Antibody variants against a DsrE/DsrF-like family protein

The target was a DsrE/DsrF-like family protein: MTTVFKALSSAMLALAAMASPAVAGQKMLMLLSAPAAEAQAFNLVLANQVQASGHGIHMLLCGEAGDMALKTAPEAATKTVTPQGMTVRTLLEGLLNKGGTVQVCAIYLPNRKLQADALMEGVSAARPQDIATMMVDPAIKVIGQ

The starting antibody Fv, with heavy (HC) and light (LC) chains each numbered sequentially: VH: QVQLQESGPGLVKPSETLSLTCTVSGFSILASGWHWVRQAPGKGLEWLGVIDGLENSKYNTPFTSRLTISVDTSKNQFSLKLSSVTAADTAVYYCARQKRRALDHWGQGTLVTVSS VL: EIVLTQSPDFQSVTPKEKVTITCRASQSVGNYLHWYQQKPDQSPKLLIKHATTLESGIPSRFSGSGSGTDFTLTINSLEAEDAATYYCQQFNAYPVTFGQGTKLEIK

Here is the predicted structure of the unmutated complex.
């Protein structure tokens, strides 16, 4: 009886030492060029939720969607778009502040005759070569709107 | 300027619920993640958890059954509830703002003592 | 969970000397390693973010280096006001973790 108790106790201690390995997160490249604030908000809410689930987000903003990343946010980016009172700008700031990568397309600033200092802190212009590399990487899921 | 201020009772009885509120001014609570960190007297910093403006939360493993973090967007506040407290929960409790995964602004801290 | 081990635990230092504090992570944290200063009875203050970037308003005598698993905080010319406890912190993965702290005192 005593020997069986000792064996069971030893087995229980061995099991307690097993830790689950960290689950590798999915990396996603999200291409966002939709001009409408609601469409932008929809994509940003999803991006924030994917990130909250432990996955990496790289968001590339093109065309009018790039305007949400300017230091001086356009009026449309500051209107409430969710029941919680979030705006497109607060959704973008939330994504960035939680560790998402946010960039504008390479042609965004030249086409608007702007310099890099027109972008909010933490946002840069992407190199097309880097984005193309990501688009063909089988480990990266690519979604566009 | 961004400012964070903890508030709540400084004394809590064992087995009861510790409840704290952090009031944020000068920045929208919707635009970032908001952390609770504690420090027992003479000890190091211990991360408790985080919440964001979409109510996504993460809790440190030892606290998952006892800790609730919530946000009140109308008051620009977030809060902590820690149930079934013991003397081991006596600590200074800090709230902090996340910015690009760093904690760049902290409240002044509030001491909570768990005692009969 | 990612364990951060700081070295040394304690150091008594003469003013104007160079101080080096190390932080080793149990697995890679990339550059999501940050340094905080905590003076007695005060809240922590961010010094260095993303391993190497000095936070606005922090004196240039502070610098950070490293990536992956090995990180260093350097104070190039220690001043009396630098007497504090220093913490490294990672946010590459949940849970967020801190090093055990390094206490600096002035001789």
């Amino acid at each position: 009886m005593t020997t069986v108790f000792k064996a069971l106790s030893s087995a229980m201690l061995a099991l307690a030492a097993m830790a689950s390995p960290a689950v590798a997160g999915q990396k996603m490249l999200m291409l966002l060029s939709a001009p409408a604030a609601e469409a932008q908000a929809f994509n940003l809410v999803l991006a924030n939720q994917v990130q909250a689930s432990g996955h990496g987000i790289h968001m590339l903003l093109c065309g009018e969607a790039g305007d949400m990343a300017l230091k001086t946010a356009p009026e449309a980016a500051t209107k409430t778009v969710t029941p919680q009172g979030m705006t497109v700008r607060t959704l973008l700031e939330g994504l960035l502040n939680k560790g998402g990568t946010v960039q504008v397309c390479a042609i965004y600033l030249p086409n608007r005759k702007l310099q890099a200092d027109a972008l909010m802190e933490g946002v840069s212009a992407a190199r097309p070569q880097d984005i193309a590399t990501m688009m063909v990487d089988p480990a990266i899921k690519v979604i566009g709107q | 300027q961004v400012q964070l201020q903890e508030s709540g009772p400084g004394l809590v009885k064992p087995s009861e619920t510790l409840s704290l509120t952090c009031t944020v001014s000068g920045f929208s609570i919707l635009a970032s993640g908001w952390h609770w960190v504690r420090q027992a007297p003479g000890k190091g910093l211990e991360w408790l958890g985080v919440i964001d403006g979409l109510e996504n939360s993460k809790y440190n493993t030892p606290f998952t059954s006892r800790l609730t973090i919530s946000v009140d967007t109308s008051k620009n506040q977030f809060s902590l509830k820690l149930s079934s407290v013991t003397a081991a929960d006596t600590a200074v409790y800090y709230c902090a703002r996340q910015k690009r995964r760093a904690l760049d602004h902290w409240g002044q801290g509030t001491l909570v003592t768990v005692s009969s | 969970e990612i364990v951060l081990t700081q070295s040394p635990d304690f150091q008594s230092v003469t003013p104007k000397e160079k101080v080096t504090i190390t932080c080793r992570a149990s697995q890679s944290v990339g550059n999501y390693l940050h340094w905080y200063q905590q003076k007695p009875d005060q809240s922590p203050k961010l010094l260095i973010k993303h391993a190497t970037t000095l936070e606005s308003g922090i004196p240039s005598r502070f610098s950070g280096s490293g990536s992956g698993t090995d990180f260093t905080l350097t104070i190039n010319s220690l001043e009396a006001e630098d007497a504090a406890t220093y913490y490294c912190q990672q946010f590459n993965a949940y849970p967020v973790t801190f090093g055990q702290g390094t206490k600096l005192e002035i001789k």

Every structure and binding effect described here was predicted by computation, not measured.

The first design changed HC Arg101 to Lys in CDR-H3. The arginine had made a backbone-to-backbone hydrogen bond with target Asn97, bonded to the backbone of target Lys98 and rested against target Gly99. Were the binder to take on this substitution, the predicted result would be an improvement in binding, and it was carried forward. The lysine kept the Asn97 bond and lay against Lys98 and Gly99. Its slimmer tip may have fitted better while preserving the positive charge.

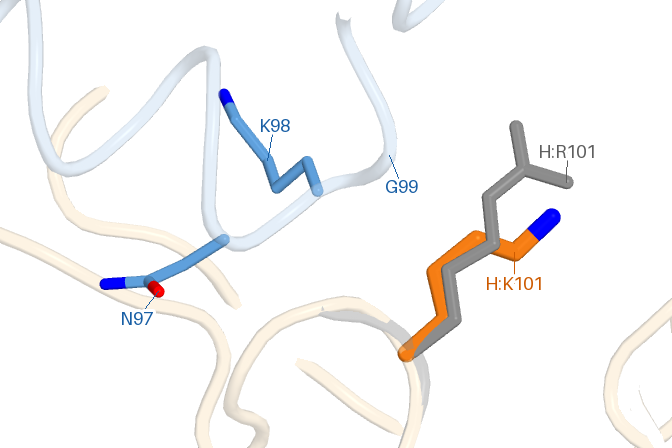
HC Arg101 to Lys beside target Asn97, Lys98 and Gly99, with the old side chain gray, the new one orange and target residues blue. Only one of the repeated predictions is pictured each time, with dashes for its possible hydrogen bonds; a bond that most other predictions lack is treated as absent in the text.

The next design combined HC Asp52 to Ile in CDR-H2 with LC Tyr32 to Phe in CDR-L1. The aspartate had formed a salt bridge with target Lys98, while the tyrosine only grazed target Gly99. Due to these substitutions, the modelled interaction was severely undermined. No reliable bound structure emerged. Removing the charged partner of Lys98 was a plausible cause, although neither change was tested alone.

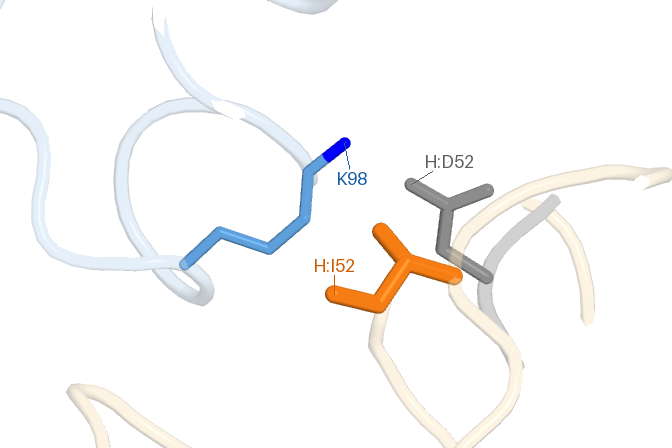
HC Asp52 to Ile near target Lys98, with the variant laid onto the earlier design's pose.

HC Gln98 to Arg replaced a CDR-H3 residue that had hydrogen-bonded to the backbone of target Asn97. This variant was predicted to be a far worse binder than the best design so far. It could not be placed on the target with confidence, but a bulky, positive side chain may have been unwelcome near target Lys98.

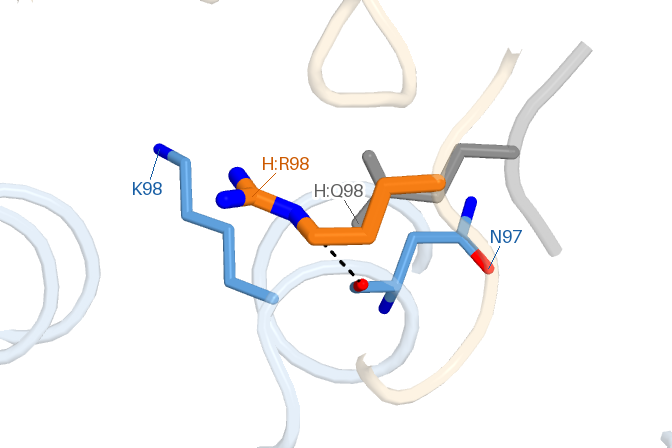
HC Gln98 to Arg, with target Asn97 and Lys98.

HC Gly53 to Ile in CDR-H2 came with HC Arg100 to Ala in CDR-H3. The glycine had brushed target Met86, and the arginine had lain against target Leu96 and Gly122 while sharing a backbone hydrogen bond with Asn97. Versus the best design so far, this variant was expected to be much the weaker binder. Its position on the target was uncertain. Crowding at the glycine site, loss of the long arginine side chain or both could have been responsible.

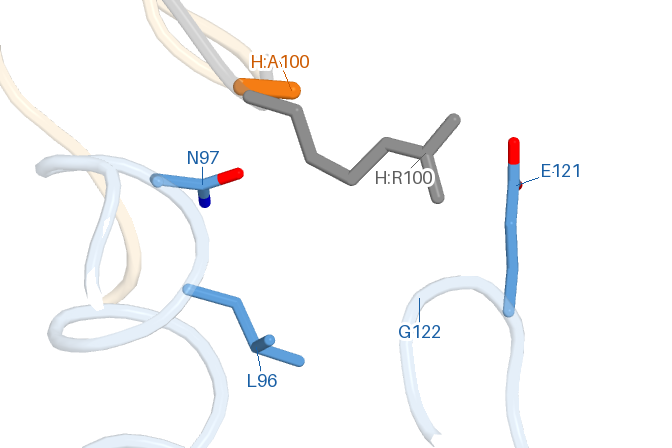
HC Arg100 to Ala, with target Leu96, Asn97, Glu121 and Gly122.

Another design paired HC Ser32 to Leu in CDR-H1 with HC Arg100 to Val. The serine had scarcely reached target Asn97, whereas the arginine had engaged target Leu96, Asn97 and Gly122. Introduced into this binder, the pair was a predicted setback for binding. The leucine packed against Asn97, and the backbones of the valine and HC Lys99 bonded to it. However, the valine did not reach Leu96 or Gly122, HC Ala31 lost its Asn97 bond, and HC Lys101 left target Gly99. These losses may have outweighed the gains, though neither substitution could be singled out.

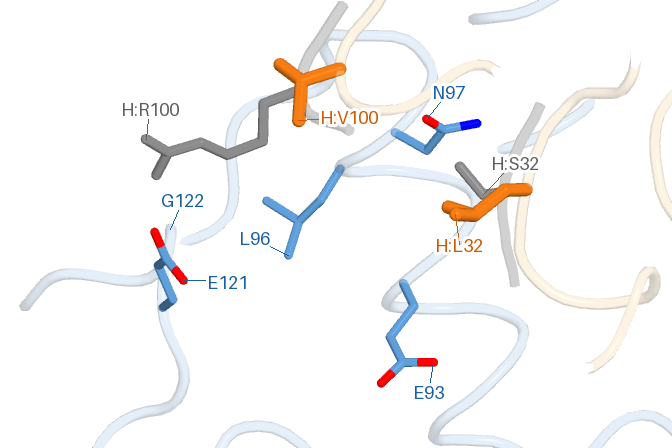
HC Arg100 to Val and HC Ser32 to Leu, with target Glu93, Leu96, Asn97, Glu121 and Gly122.

HC Gln98 to Met again replaced the glutamine bonded to the backbone of target Asn97. With this substitution, the computed result was an improvement in binding, and the methionine joined HC Lys101 in the best design so far. It gave up the hydrogen bond and settled against target Lys98. A flexible, nonpolar side chain probably suited the hydrocarbon stem of that lysine.

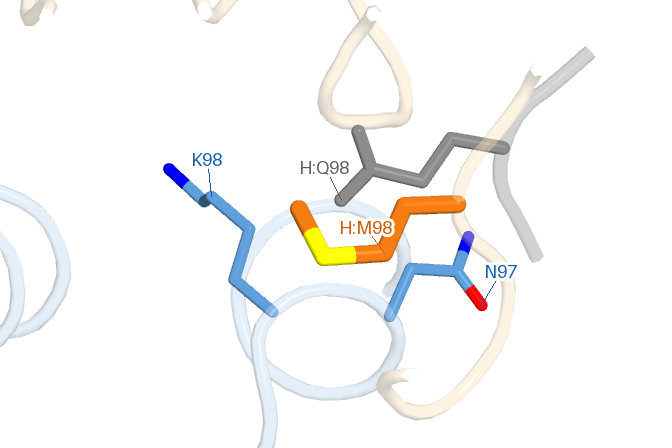
HC Gln98 to Met, with target Asn97 and Lys98.

HC Lys101 to Gln altered the residue that had bonded through its backbone to target Asn97 and touched Lys98 and Gly99. Due to this substitution, the predicted interaction was greatly undermined. The glutamine kept those contacts, but the binder shifted and HC Ala31 parted from target Thr90. Since arginine and lysine both fared better here, positive charge may have mattered, although the local contacts did not explain why.

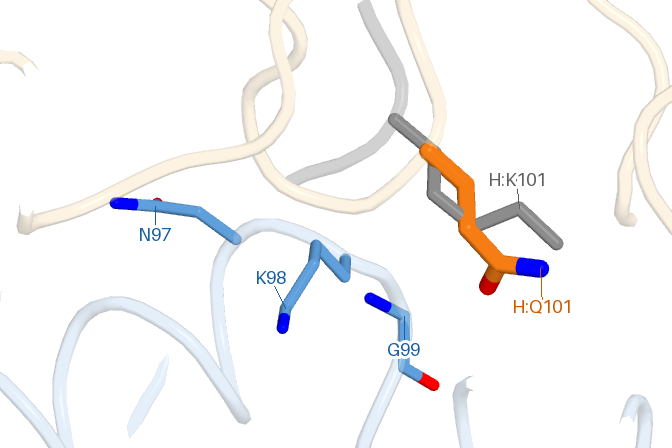
HC Lys101 to Gln, with target Asn97, Lys98 and Gly99.

HC Ala31 to His changed a CDR-H1 residue that had sat against target Thr90, its backbone hydrogen-bonded to target Gly94 and Asn97. The variant was modelled as a worse binder than the best design so far. The histidine added hydrogen bonds to target Thr90 and Glu93 but lost the Gly94 bond. The binder moved, bringing HC Leu54 against target Leu91 while loosening the packing at target Lys98 and Gly122. The ring probably needed more room than this close backbone approach allowed.

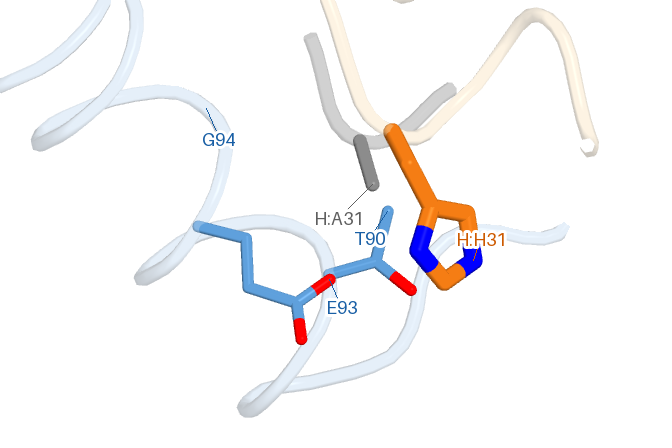
HC Ala31 to His, with target Thr90, Glu93 and Gly94.

HC Met98 to Gln was then combined with HC Arg100 to Met. The old methionine had touched target Lys98, and the arginine target Leu96, Asn97 and Gly122. Versus the best design so far, this variant was predicted to be the weaker binder. The glutamine regained its Asn97 bond, while the new methionine kept the backbone bond and met target Leu96 and Glu121. Reversing the earlier gain at HC position 98 probably contributed, leaving the cost of replacing the arginine unclear.

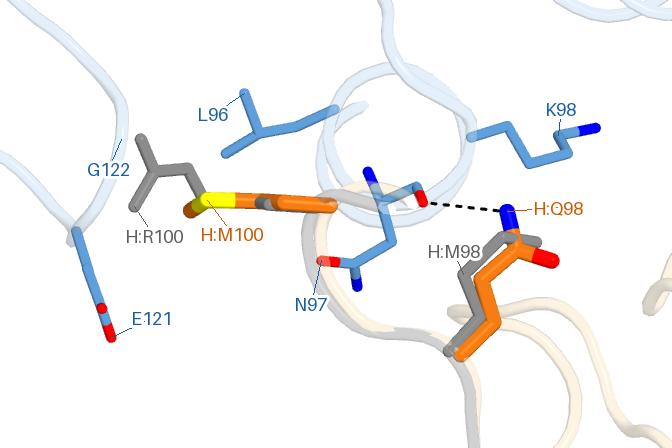
HC Arg100 to Met and HC Met98 to Gln, with target Leu96, Asn97, Lys98, Glu121 and Gly122.

HC Asn56 to Asp changed a CDR-H2 residue that had hydrogen-bonded to target Gln49 and rested on target Ala52. In this binder, the substitution was a computed setback for binding. The aspartate only skimmed both residues, although HC Leu54 gained contact with target Leu91. Because aspartate is similar in size but charged and lacks the amide's hydrogen-bond donor, the site appeared to prefer the neutral amide.

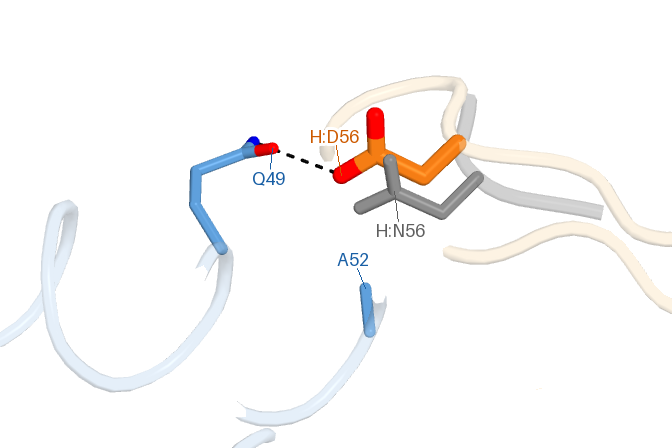
HC Asn56 to Asp, with target Gln49 and Ala52.

HC Asn56 to Tyr replaced the same partner of target Gln49 and Ala52. Were the binder to adopt it, the expected result would be a loss of binding. The tyrosine lay against target Ala52 and Ser53 without the Gln49 bond. As the binder shifted, HC Leu54 reached target Val45 and Leu91, but HC Ala31 lost its hold on target Thr90 and Gly94, and HC Arg100 left target Gly122. Accommodating the ring apparently disturbed the other loops.

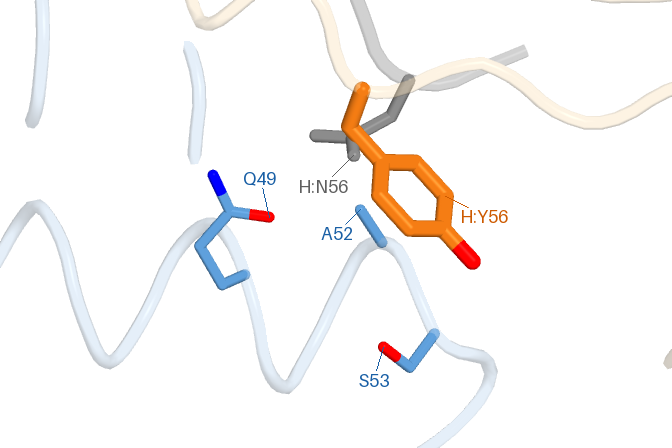
HC Asn56 to Tyr, with target Gln49, Ala52 and Ser53.

HC Leu54 to Gln altered a CDR-H2 residue that had leaned on target Asn48 and Met86. The predicted interaction was essentially undisturbed, and leucine was retained. The glutamine kept the Met86 contact and traded Asn48 for a hydrogen bond to target Lys98, while HC Arg100 gained a salt bridge with target Glu121. The polar gains may have balanced the lost packing.

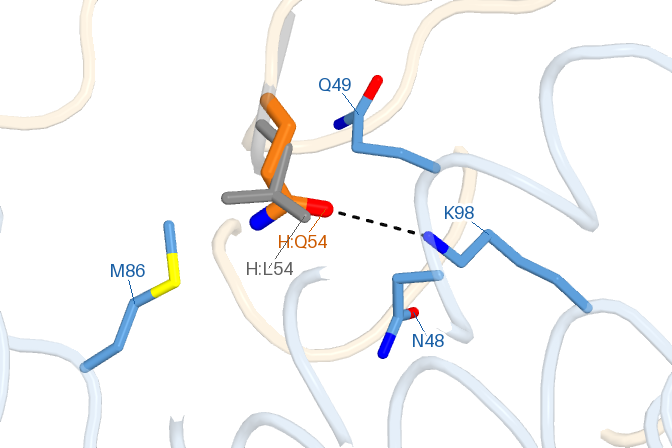
HC Leu54 to Gln, with target Asn48, Gln49, Met86 and Lys98.

HC Leu30 to Phe in CDR-H1 came with HC Met98 to Glu. The leucine had touched target Met86, and the methionine target Lys98. This variant was predicted to be a better binder than the best design so far, and both substitutions were kept. The phenylalanine spread across target Gln84, Gly85 and Met86, and the glutamate lay against Lys98 without a salt bridge. HC Ala31 gained contact with target Glu93, while HC Arg100 left target Leu96 and took over the salt bridge to target Glu121 from HC Lys99. Broader loop coverage or a negative charge near Lys98 could have helped, but their effects were not separated.

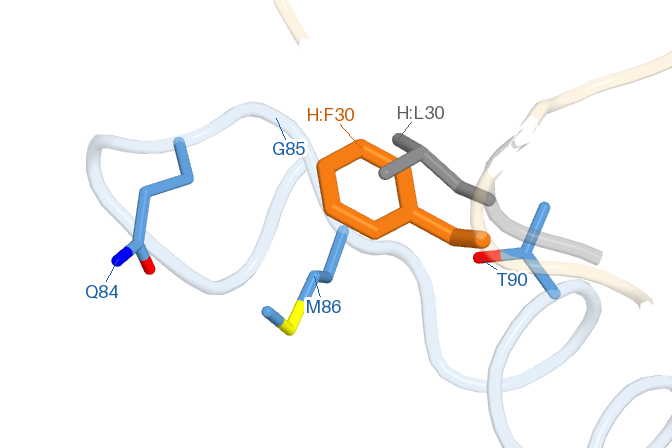
HC Leu30 to Phe, with target Gln84, Gly85, Met86 and Thr90.

HC Arg100 to Lys replaced a residue that had bonded to target Asn97, paired with Glu121 and rested against Gly122. Versus the best design so far, this variant was computed to be the weaker binder. The lysine kept the backbone bond and salt bridge but missed Gly122, and LC Lys49 lost its own bridge to Glu121. Charge alone seemed insufficient without arginine's reach and broad, flat tip.

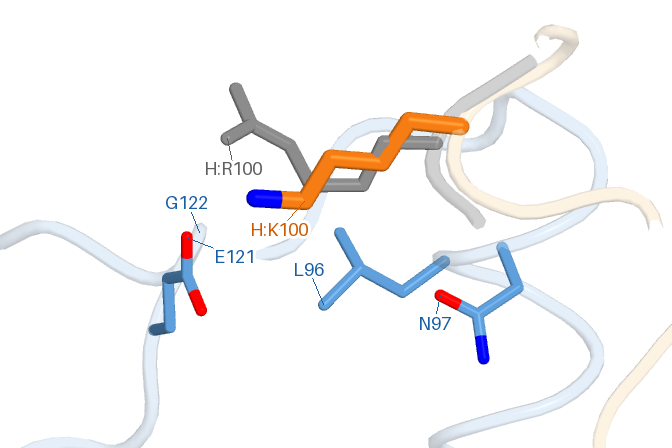
HC Arg100 to Lys, with target Leu96, Asn97, Glu121 and Gly122.

The best design overall carried HC Leu30 to Phe, HC Gln98 to Glu and HC Arg101 to Lys. It was predicted to bind far better than the start, with a confidently modelled interface.

Its sequence: VH: QVQLQESGPGLVKPSETLSLTCTVSGFSIFASGWHWVRQAPGKGLEWLGVIDGLENSKYNTPFTSRLTISVDTSKNQFSLKLSSVTAADTAVYYCAREKRKALDHWGQGTLVTVSS VL: EIVLTQSPDFQSVTPKEKVTITCRASQSVGNYLHWYQQKPDQSPKLLIKHATTLESGIPSRFSGSGSGTDFTLTINSLEAEDAATYYCQQFNAYPVTFGQGTKLEIK

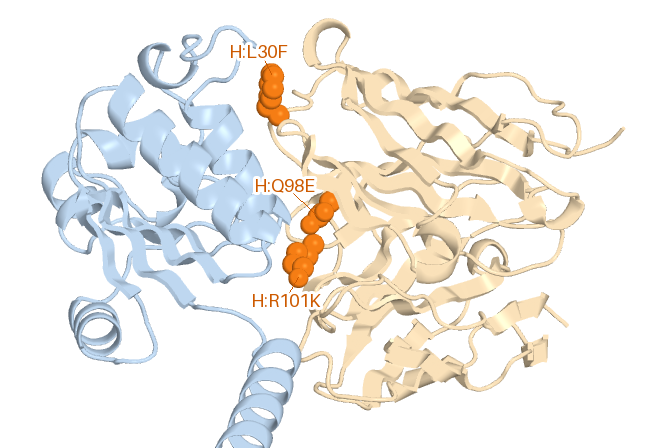
The final complex, with the target pale blue, the binder pale orange and side chains that differ from the start as orange spheres.

The predictions favored a binder that held target Asn97 through the backbones of HC positions 31, 100 and 101, with a small alanine at 31, arginine at 100 to reach target Glu121 and Gly122, and lysine at 101. Around target Lys98, they favored HC Asp52 and, at HC position 98, methionine or glutamate, the latter tested only alongside HC Phe30 on the target's Gln84 to Met86 loop. HC Asn56 suited target Gln49, while HC position 54 accepted leucine or glutamine. The predictions argued against rings at HC positions 31 and 56, aspartate at 56, arginine at 98, glutamine at 101 and designs that gave up HC Asp52 or HC Arg100.